Q: Which sequences are we starting from?

A: The target is a bacterial phosphoglycolate phosphatase: MIRNILFDFDGVILDSMKIKGDGFVELFKAYPERERNELEKYHYANGGVSRFAKIRYFFTHLIHQEISETEVECLANRFGEIIAQKLFDPANLIPETVAFIEHHCAHYNCHIVSGAEERELKNLCNHFKIDHYFKSIHGSPTPKPELVRAVLEHNHYHQDDTILIGDSINDYHAAQANGIRFYGYNNGELKPFGCYLESFNGFRP

The starting binder is a nanobody: QVQLQESGGGLVQPGGSLRLSCAASGSIANFLFMGWYRQPPGKQREWVATIFRDGTINYADSVKGRFAISRDNAKNTVYLQMNDLKPEDTAVYYCNALVGGRYSWGQGTQVTVSS

Folding the sequences together gives this model.
């Protein structure tokens, strides 16, 4: 009997992957087009990876330049500024997900575990008036496998009663690392990796 | 599905005011939110203001202090009071709502701010 549901945010609750992809391209507009396009590909392949890790990836793997942690933080903040106006638009909410959570949050223990930056994530949930549906909300820079583990341990949840719903392979890996069932959503490439949720309509785990 | 109909658009000079109305075909007390969007000529649609079921209101930075969203649950209507209008406020204004896991959009009303 499923009692606990961990939700990814980007691509599951908020239709934000394109906004963030465009934000990375804009952040690095002064850099060569090839490397920007490779970062954009990396972003879509790694939806559960934080902006901090993606910025480090760009410098270390794509343009092969050193970057300090202070510079990473500065760019991460600038990334947040670039995307904020589009990100805070209520029409970005994925309606079937929000309807499911609203209808079922009294029955399930709902949590967010996300690669999104934690302060921004909490501000978005407060802005959209969805924060009260969740027992807790967790984001980056803490990696998702660690966030999942912390939710399970802090709440004394049983693995067999807990699922993770996500739109990226990184969500599958976080579920696997913690021994919980994974449901892929909003990304057909996830169908081979366990259960796949075509729609929240009628979903009763 | 809820139907939404905007009204109150028109031509106004800079510094002027307009009040838009959005009438819904159902009880708006149950909507998760209702809001206003606008599409300037040749540009993408952009968010303007939202009123949530609990009465909380959020505005886009560009209209804060000049625009006011309100609602009348008895009339199933949401309003947008637009003051100190500027040429950049010229757009088609759309009402939307989130209810029952669906978005509903109105057909839009034109606002033109021109000297």
């Amino acid at each position: 009997m499923i009692r606990n549901i961990l939700f990814d945010f980007d691509g599951v609750i908020l239709d934000s992957m394109k906004i963030k992809g465009d934000g990375f391209v804009e952040l690095f507009k002064a850099y060569p087009e090839r490397e920007r396009n490779e970062l954009e590909k990396y972003h879509y392949a790694n939806g559960g990876v934080s902006r901090f890790a993606k910025i480090r990836y760009f410098f270390t793997h794509l343009i092969h330049q050193e970057i300090s942690e202070t510079e990473v933080e500065c760019l991460a903040n600038r990334f947040g500024e670039i995307i904020a106006q589009k990100l805070f638009d209520p029409a970005n909410l994925i309606p079937e997900t929000v309807a499911f959570i609203e209808h079922h949050c009294a029955h399930y223990n709902c949590h967010i575990v996300s690669g999104a930056e934690e302060r921004e994530l909490k501000n978005l949930c407060n802005h959209f008036k969805i924060d009260h549906y969740f027992k807790s909300i967790h984001g980056s820079p803490t990696p998702k496998p660690e966030l999942v583990r912390a939710v399970l341990e802090h709440n004394h949840y049983h693995q067999d009663d807990t699922i993770l719903i996500g739109d990226s392979i990184n969500d599958y890996h976080a579920a696997q690392a913690n021994g919980i069932r994974f449901y892929g959503y909003n990304n057909g490439e996830l169908k081979p990796f366990g259960c796949y949720l075509e729609s929240f309509n009628g979903f009763r785990p | 599905q809820v139907q939404l109909q905007e009204s109150g658009g028109g031509l106004v000079q800079p510094g002027g005011s307009l009040r838009l109305s959005c009438a819904a075909s159902g009880s708006i007390a149950n909507f998760l939110f209702m809001g206003w969007y606008r599409q300037p000529p040749g540009k993408q649609r952009e968010w303007v203001a939202t009123i949530f079921r609990d009465g909380t209101i959020n505005y886009a930075d560009s209209v804060k202090g000049r625009f006011a969203i309100s609602r009348d649950n008895a009339k199933n209507t949401v309003y947008l009071q637009m003051n100190d209008l500027k040429p950049e406020d010229t757009a088609v204004y759309y009402c939307n709502a989130l209810v029952g896991g669906r978005y509903s959009w109105g057909q839009g009303t034109q606002v033109t701010v021109s000297s």

Q: Where does the nanobody sit?

A: It covers a largely helical surface of the target that includes Asp89, Pro90, Ala91, Leu93, Pro95, Val98 and Glu102, along with the stretch from His127 to Ile130. Both its CDR loops and its framework take part. Residues are numbered sequentially along each chain, not by an antibody scheme. All structures and changes in binding here are predictions, not measurements.

Q: In CDR3, Tyr103 hydrogen-bonds to the backbone of the target's Pro90, Ala91 and Leu93, and rests against Ala91 and Pro95. What does Y103V do?

A: Predicted affinity falls steeply, and the starting design remains the current lead. The nanobody can no longer be placed with confidence. Valine is short and branched, so it probably cannot cover the surface that the ring does.

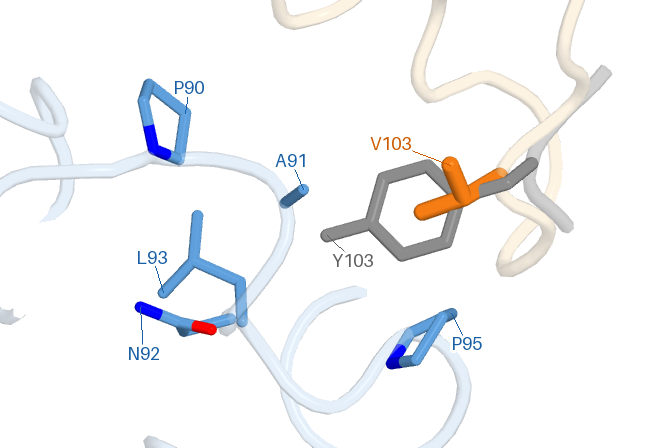
Y103V beside the target's Pro90, Ala91, Leu93 and Pro95, with the old side chain gray, the new one orange and target residues blue. Only one of the repeated predictions is pictured each time, with dashes for its possible hydrogen bonds; a bond that most other predictions lack is treated as absent in the text.

Q: Thr56 in CDR2 leans against the target's Lys129. How does T56S fare?

A: It is predicted to be helpful, and this design becomes the current lead. Serine only grazes Lys129. Losing contact does not obviously explain a gain, though the position may prefer less bulk.

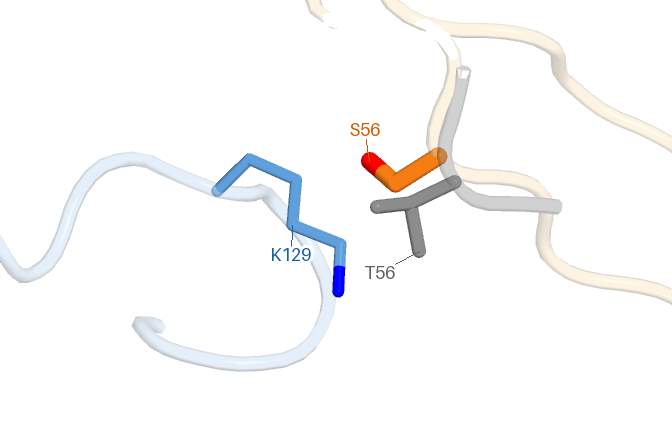
T56S next to the target's Lys129.

Q: With Ser56 only just reaching the target's Lys129, what about S56R?

A: Predicted binding is greatly reduced, and no reliable pose emerges. A long, positive side chain beside a lysine plausibly brings both crowding and repulsion. Serine stays.

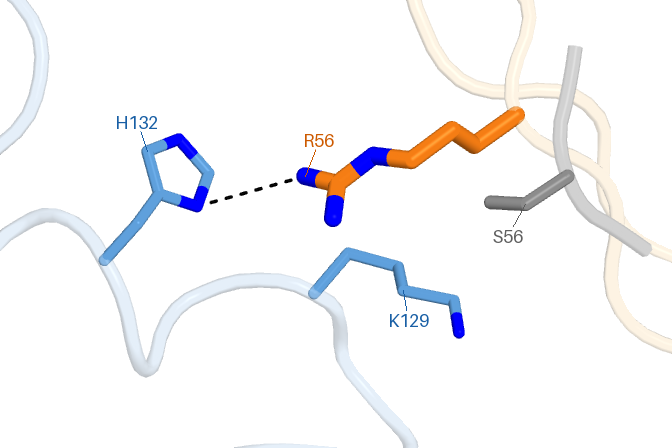
S56R with the target's Lys129 and His132.

Q: Back at Tyr103, with its backbone hydrogen bonds and its contact with the target's Ala91 and Pro95, what happens with Y103R?

A: The replacement is predicted to be very harmful and is dropped. The arrangement of the complex becomes uncertain. Arginine offers length and hydrogen-bond donors, but its charge and flexibility seem a poor match for this mostly nonpolar patch.

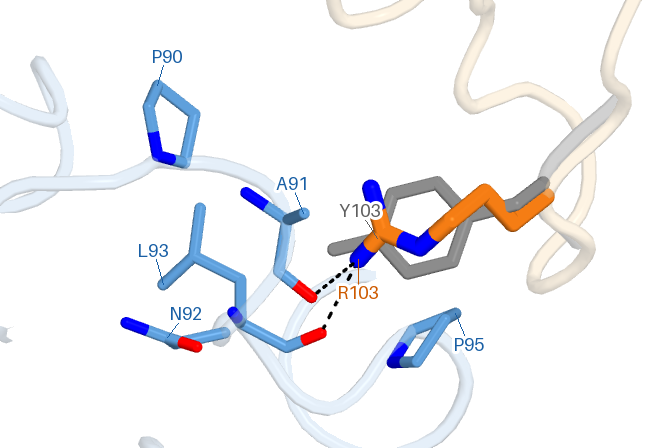
Y103R near the target's Pro90, Ala91, Leu93 and Pro95.

Q: And Y103F, which removes the hydroxyl from that same tyrosine?

A: Predicted affinity rises sharply, making this the current lead. The hydrogen bonds are gone, but Phe103 lies against the target's Ala91, Leu93 and Pro95, and the binder's Phe33 now reaches Leu93 too. The ring appears to be what matters. The hydroxyl's bonds may not have repaid the cost of taking it out of water.

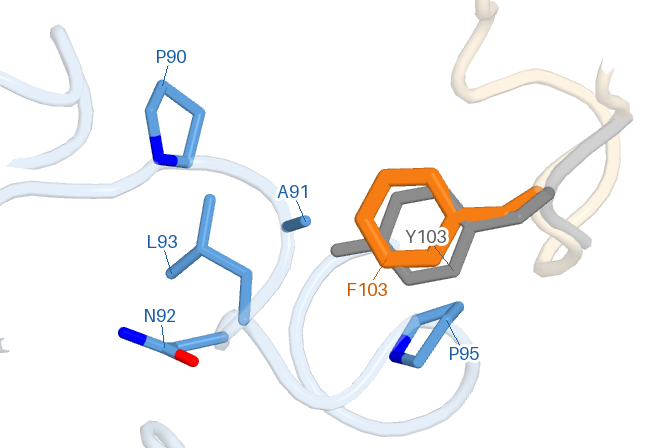
Y103F among the target's Pro90, Ala91, Leu93 and Pro95.

Q: Leu32 in CDR1 touches the target's Glu102. What is the effect of L32G?

A: It is predicted to diminish binding severely, so leucine is retained. Glycine makes no lasting contact with the target. Removing the side chain probably leaves a gap and may loosen the loop.

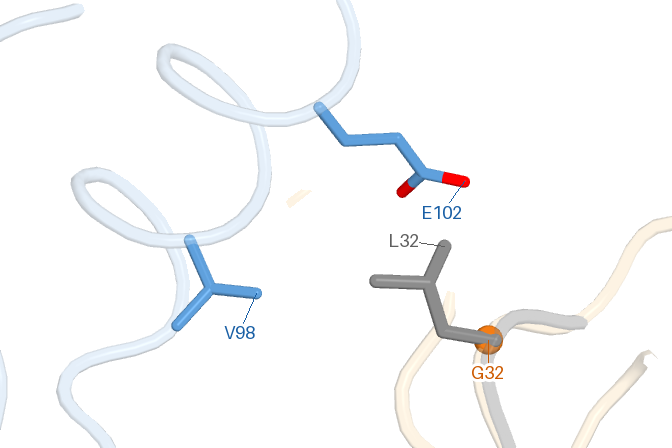
L32G with the target's Val98 and Glu102.

Q: Phe52 in CDR2 sits against the target's Phe128 and Lys129. What comes of F52Y?

A: Predicted binding is reduced, and the current lead stands. Tyrosine keeps both contacts and adds a hydrogen bond to the backbone of the target's His127. As at binder position 103, burying a hydroxyl may cost more than its bond returns.

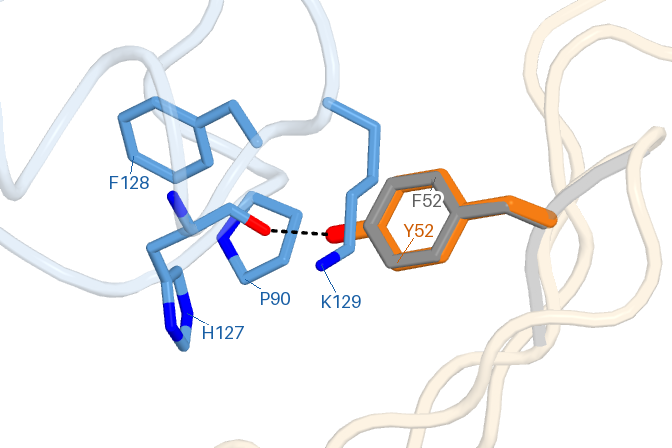
F52Y beside the target's His127, Phe128 and Lys129.

Q: Phe103 covers the target's Ala91, Leu93 and Pro95. What does F103P do?

A: Predicted affinity falls a long way, so Phe103 stays. No dependable bound position is found. Proline lacks the reach of an aromatic ring, and its constrained backbone could distort CDR3.

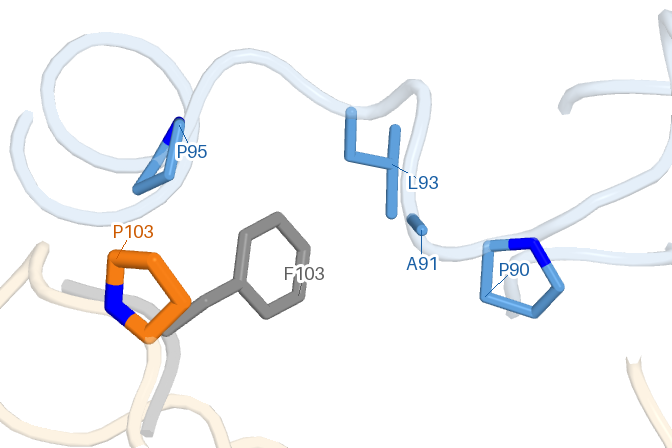
F103P near the target's Ala91, Leu93 and Pro95.

Q: Gly101 in CDR3 makes only faint contact with the target's Pro95, Glu96 and Ala99. How about G101L?

A: This is predicted to be harmful and is not carried forward. Leucine meets the target's Glu96 and Asn201, polar partners that offer a greasy side chain little. The loop may also need glycine's backbone freedom.

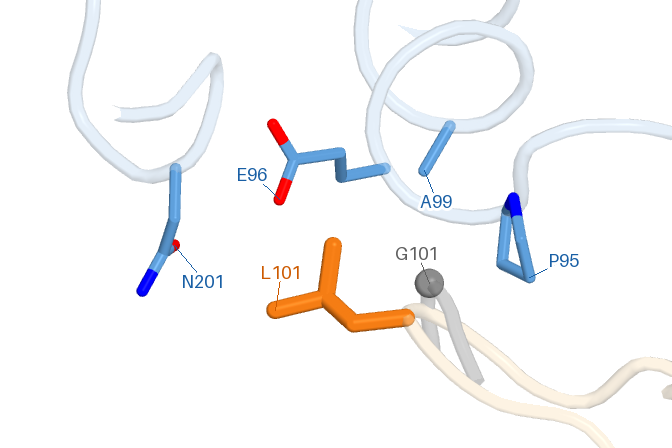
G101L with the target's Pro95, Glu96, Ala99 and Asn201.

Q: In CDR1, Leu32 touches the target's Glu102, while Phe33 contacts its Pro90 and Leu93. What if L32F and F33L are made together?

A: The pair is predicted to boost binding, and both enter the current lead. Phe32 settles against the target's Val98 and Ile130, while Leu33 only brushes Pro90 and Leu93. The binder's Leu98 also picks up the target's Val98. Shifting the ring toward these hydrophobic residues could explain the gain, but neither replacement can be credited alone.

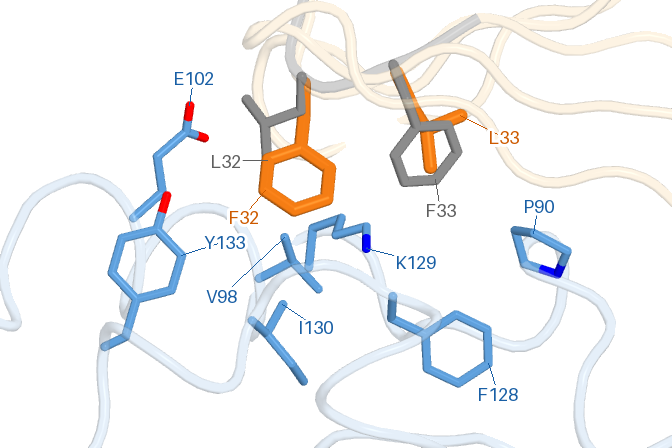
L32F and F33L with target residues including Pro90, Val98, Glu102 and Ile130.

Q: Phe32 now meets the target's Val98 and Ile130, and Phe103 its Ala91, Leu93 and Pro95. What follows from F32Y with F103H?

A: Predicted affinity falls, so both phenylalanines remain. Tyr32 keeps the target's Val98, loses Ile130 and hydrogen-bonds to the backbone of Phe128 and Lys129. His103 bonds to the backbone of the target's Ala91 and Leu93 while touching Ala91 and Pro95. The binder's Leu98 trades the target's Val98 for Leu93. More polar rings may suit these patches less well, although the blame cannot be divided.

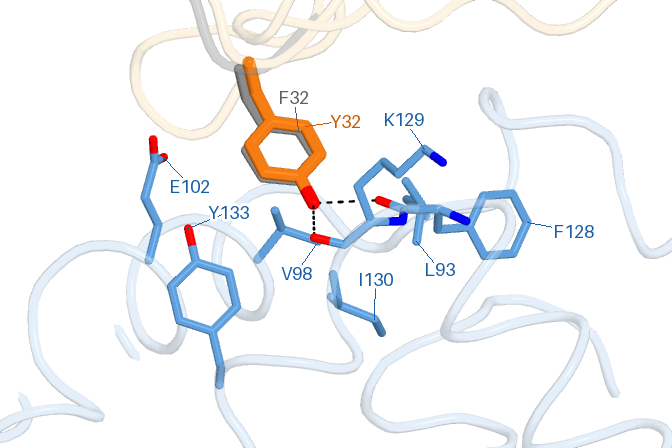
F32Y with target residues including Val98, Phe128, Lys129 and Ile130.

Q: The binder's Arg102, in CDR3, just skims the target's Pro95. What does R102K change?

A: Predicted binding is essentially unchanged, and the current lead keeps arginine. Lysine skims Pro95 in the same way, as might be expected when a peripheral side chain keeps its charge.

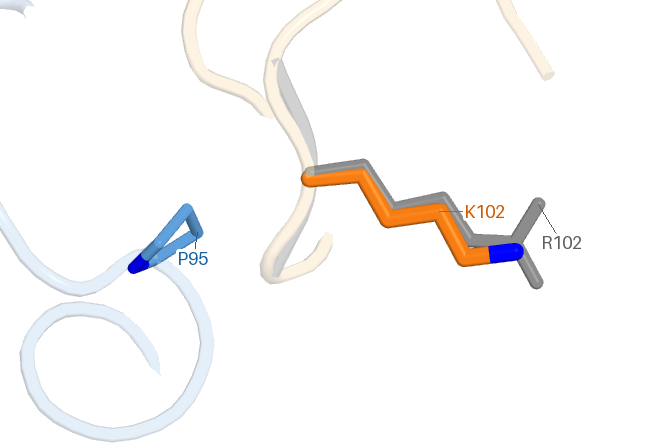
R102K next to the target's Pro95.

Q: The binder's Leu98, also in CDR3, rests on the target's Pro95 and Val98. How does L98I do?

A: It is predicted to be harmless but brings no clear gain, so leucine stays. Isoleucine contacts the target's Leu93 instead, and the binder's Gly101 forms a backbone-to-backbone hydrogen bond with the target's Glu96. Meanwhile, the binder's Phe103 and Trp105 lose the target's Leu93 and Ala91, respectively. The gains and losses seem to cancel.

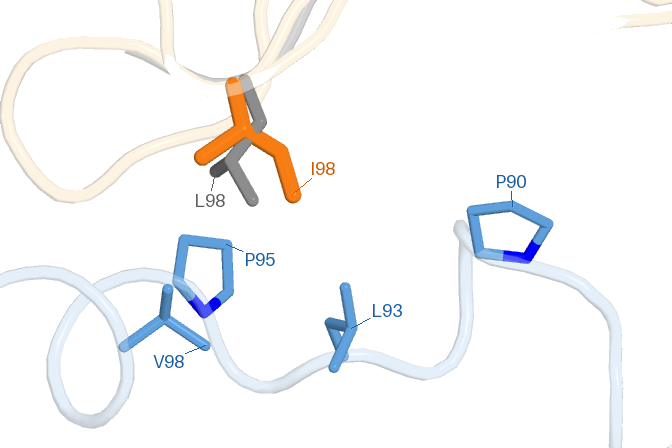
L98I among the target's Pro90, Leu93, Pro95 and Val98.

Q: Asn58 in CDR2 touches the target's His127 and hydrogen-bonds to its backbone, while Gly101 lies lightly by the target's Pro95, Glu96 and Ala99. What about N58D with G101F?

A: Together they are predicted to diminish binding greatly, and neither is kept. Asp58 still touches and hydrogen-bonds to His127, but no longer through the histidine's backbone. Phe101 presses against the target's Glu96, Ala99 and Asn201, and the binder's Leu98 loses the target's Val98. Bulk at position 101 is a suspect, given G101L, but the new charge at 58 could contribute too.

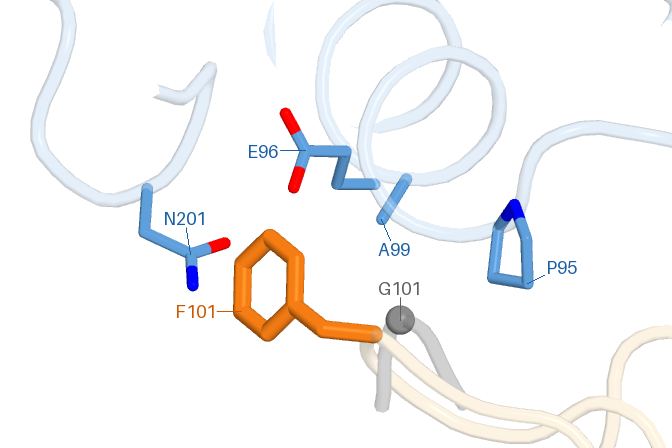
G101F with the target's Pro95, Glu96, Ala99 and Asn201.

Q: Thr50 in CDR2 has only a glancing contact with the target's Pro90. What is the result of T50D?

A: Predicted binding is reduced, so threonine remains. Aspartate is just as marginal against Pro90. The binder's Ser56 gains contact with the target's Lys129, while its Trp105 loses the target's Ala91. These shifts explain little, but a charge with no evident partner may be costly here.

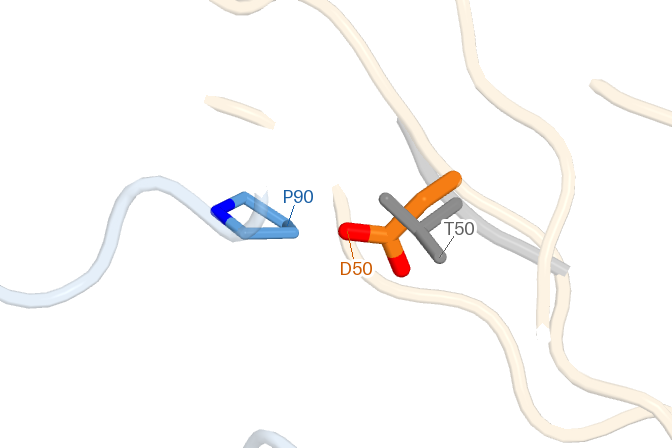
T50D beside the target's Pro90.

Q: Returning to Phe52, against the target's Phe128 and Lys129, what does F52I do?

A: It is predicted to be harmful, leaving the current lead in place. Isoleucine touches the same residues. Elsewhere, the binder's Phe32 and Ser56 gain the target's Tyr133 and Lys129, while its Leu98 and Trp105 lose the target's Val98 and Ala91. A flat ring probably fits here better than a branched chain.

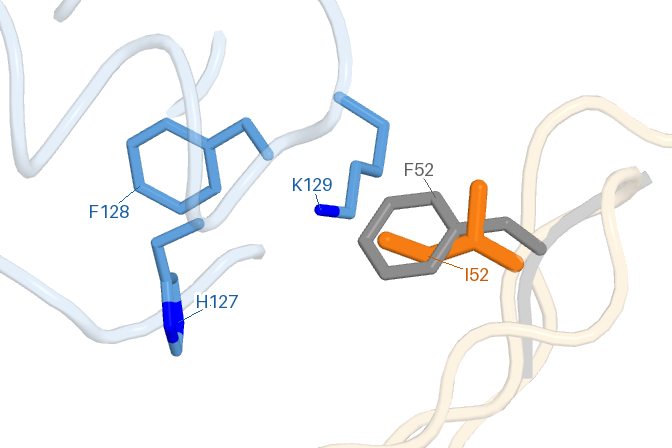
F52I near the target's His127, Phe128 and Lys129.

Q: Which design is best overall?

A: The one carrying L32F, F33L, T56S and Y103F. Its predicted binding is greatly improved over the start, and its interface is modelled with confidence.

Its sequence is: QVQLQESGGGLVQPGGSLRLSCAASGSIANFFLMGWYRQPPGKQREWVATIFRDGSINYADSVKGRFAISRDNAKNTVYLQMNDLKPEDTAVYYCNALVGGRFSWGQGTQVTVSS

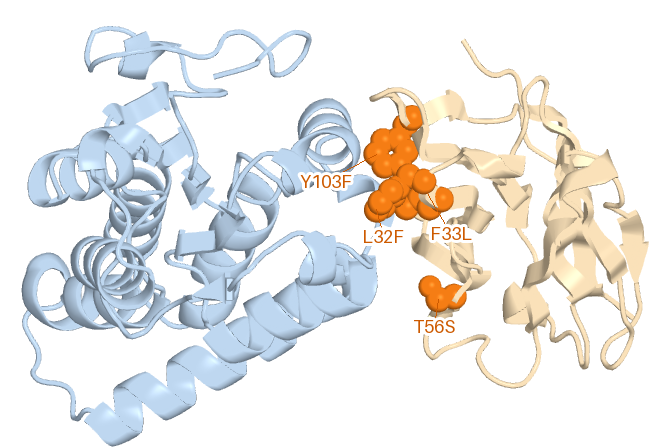
The final complex, with the target pale blue, the binder pale orange and the side chains that differ from the start as orange spheres.

Q: What does this target want from a binder?

A: The predictions favor plain aromatic rings on its nonpolar patches. The strongest case is the binder's Phe103, over the target's Ala91, Leu93 and Pro95. Phe52 is preferred against the target's Phe128 and Lys129, and Phe32, introduced together with Leu33, covers its Val98 and Ile130. Binder position 98 accepts leucine or isoleucine, and 102 accepts arginine or lysine.

Around these, the binder's Tyr37 hydrogen-bonds to the target's Asp89 and Ala91, Trp47 lies against Asp89, Pro90 and His127, and Trp105 touches Ala91. The binder's Arg53 forms a salt bridge with the target's Glu102, and its Asn58 bonds to the backbone of His127. None of these is replaced on its own, so their individual worth is unknown.

On the binder, the predictions favor serine at 56 and glycine at 101. They argue against losing the ring at 52 or 103, removing the side chain at 32, and placing aspartate at 50 or arginine at 56. They also discourage a hydroxyl on the ring at 52 or 103, even though it makes hydrogen bonds to the target's backbone.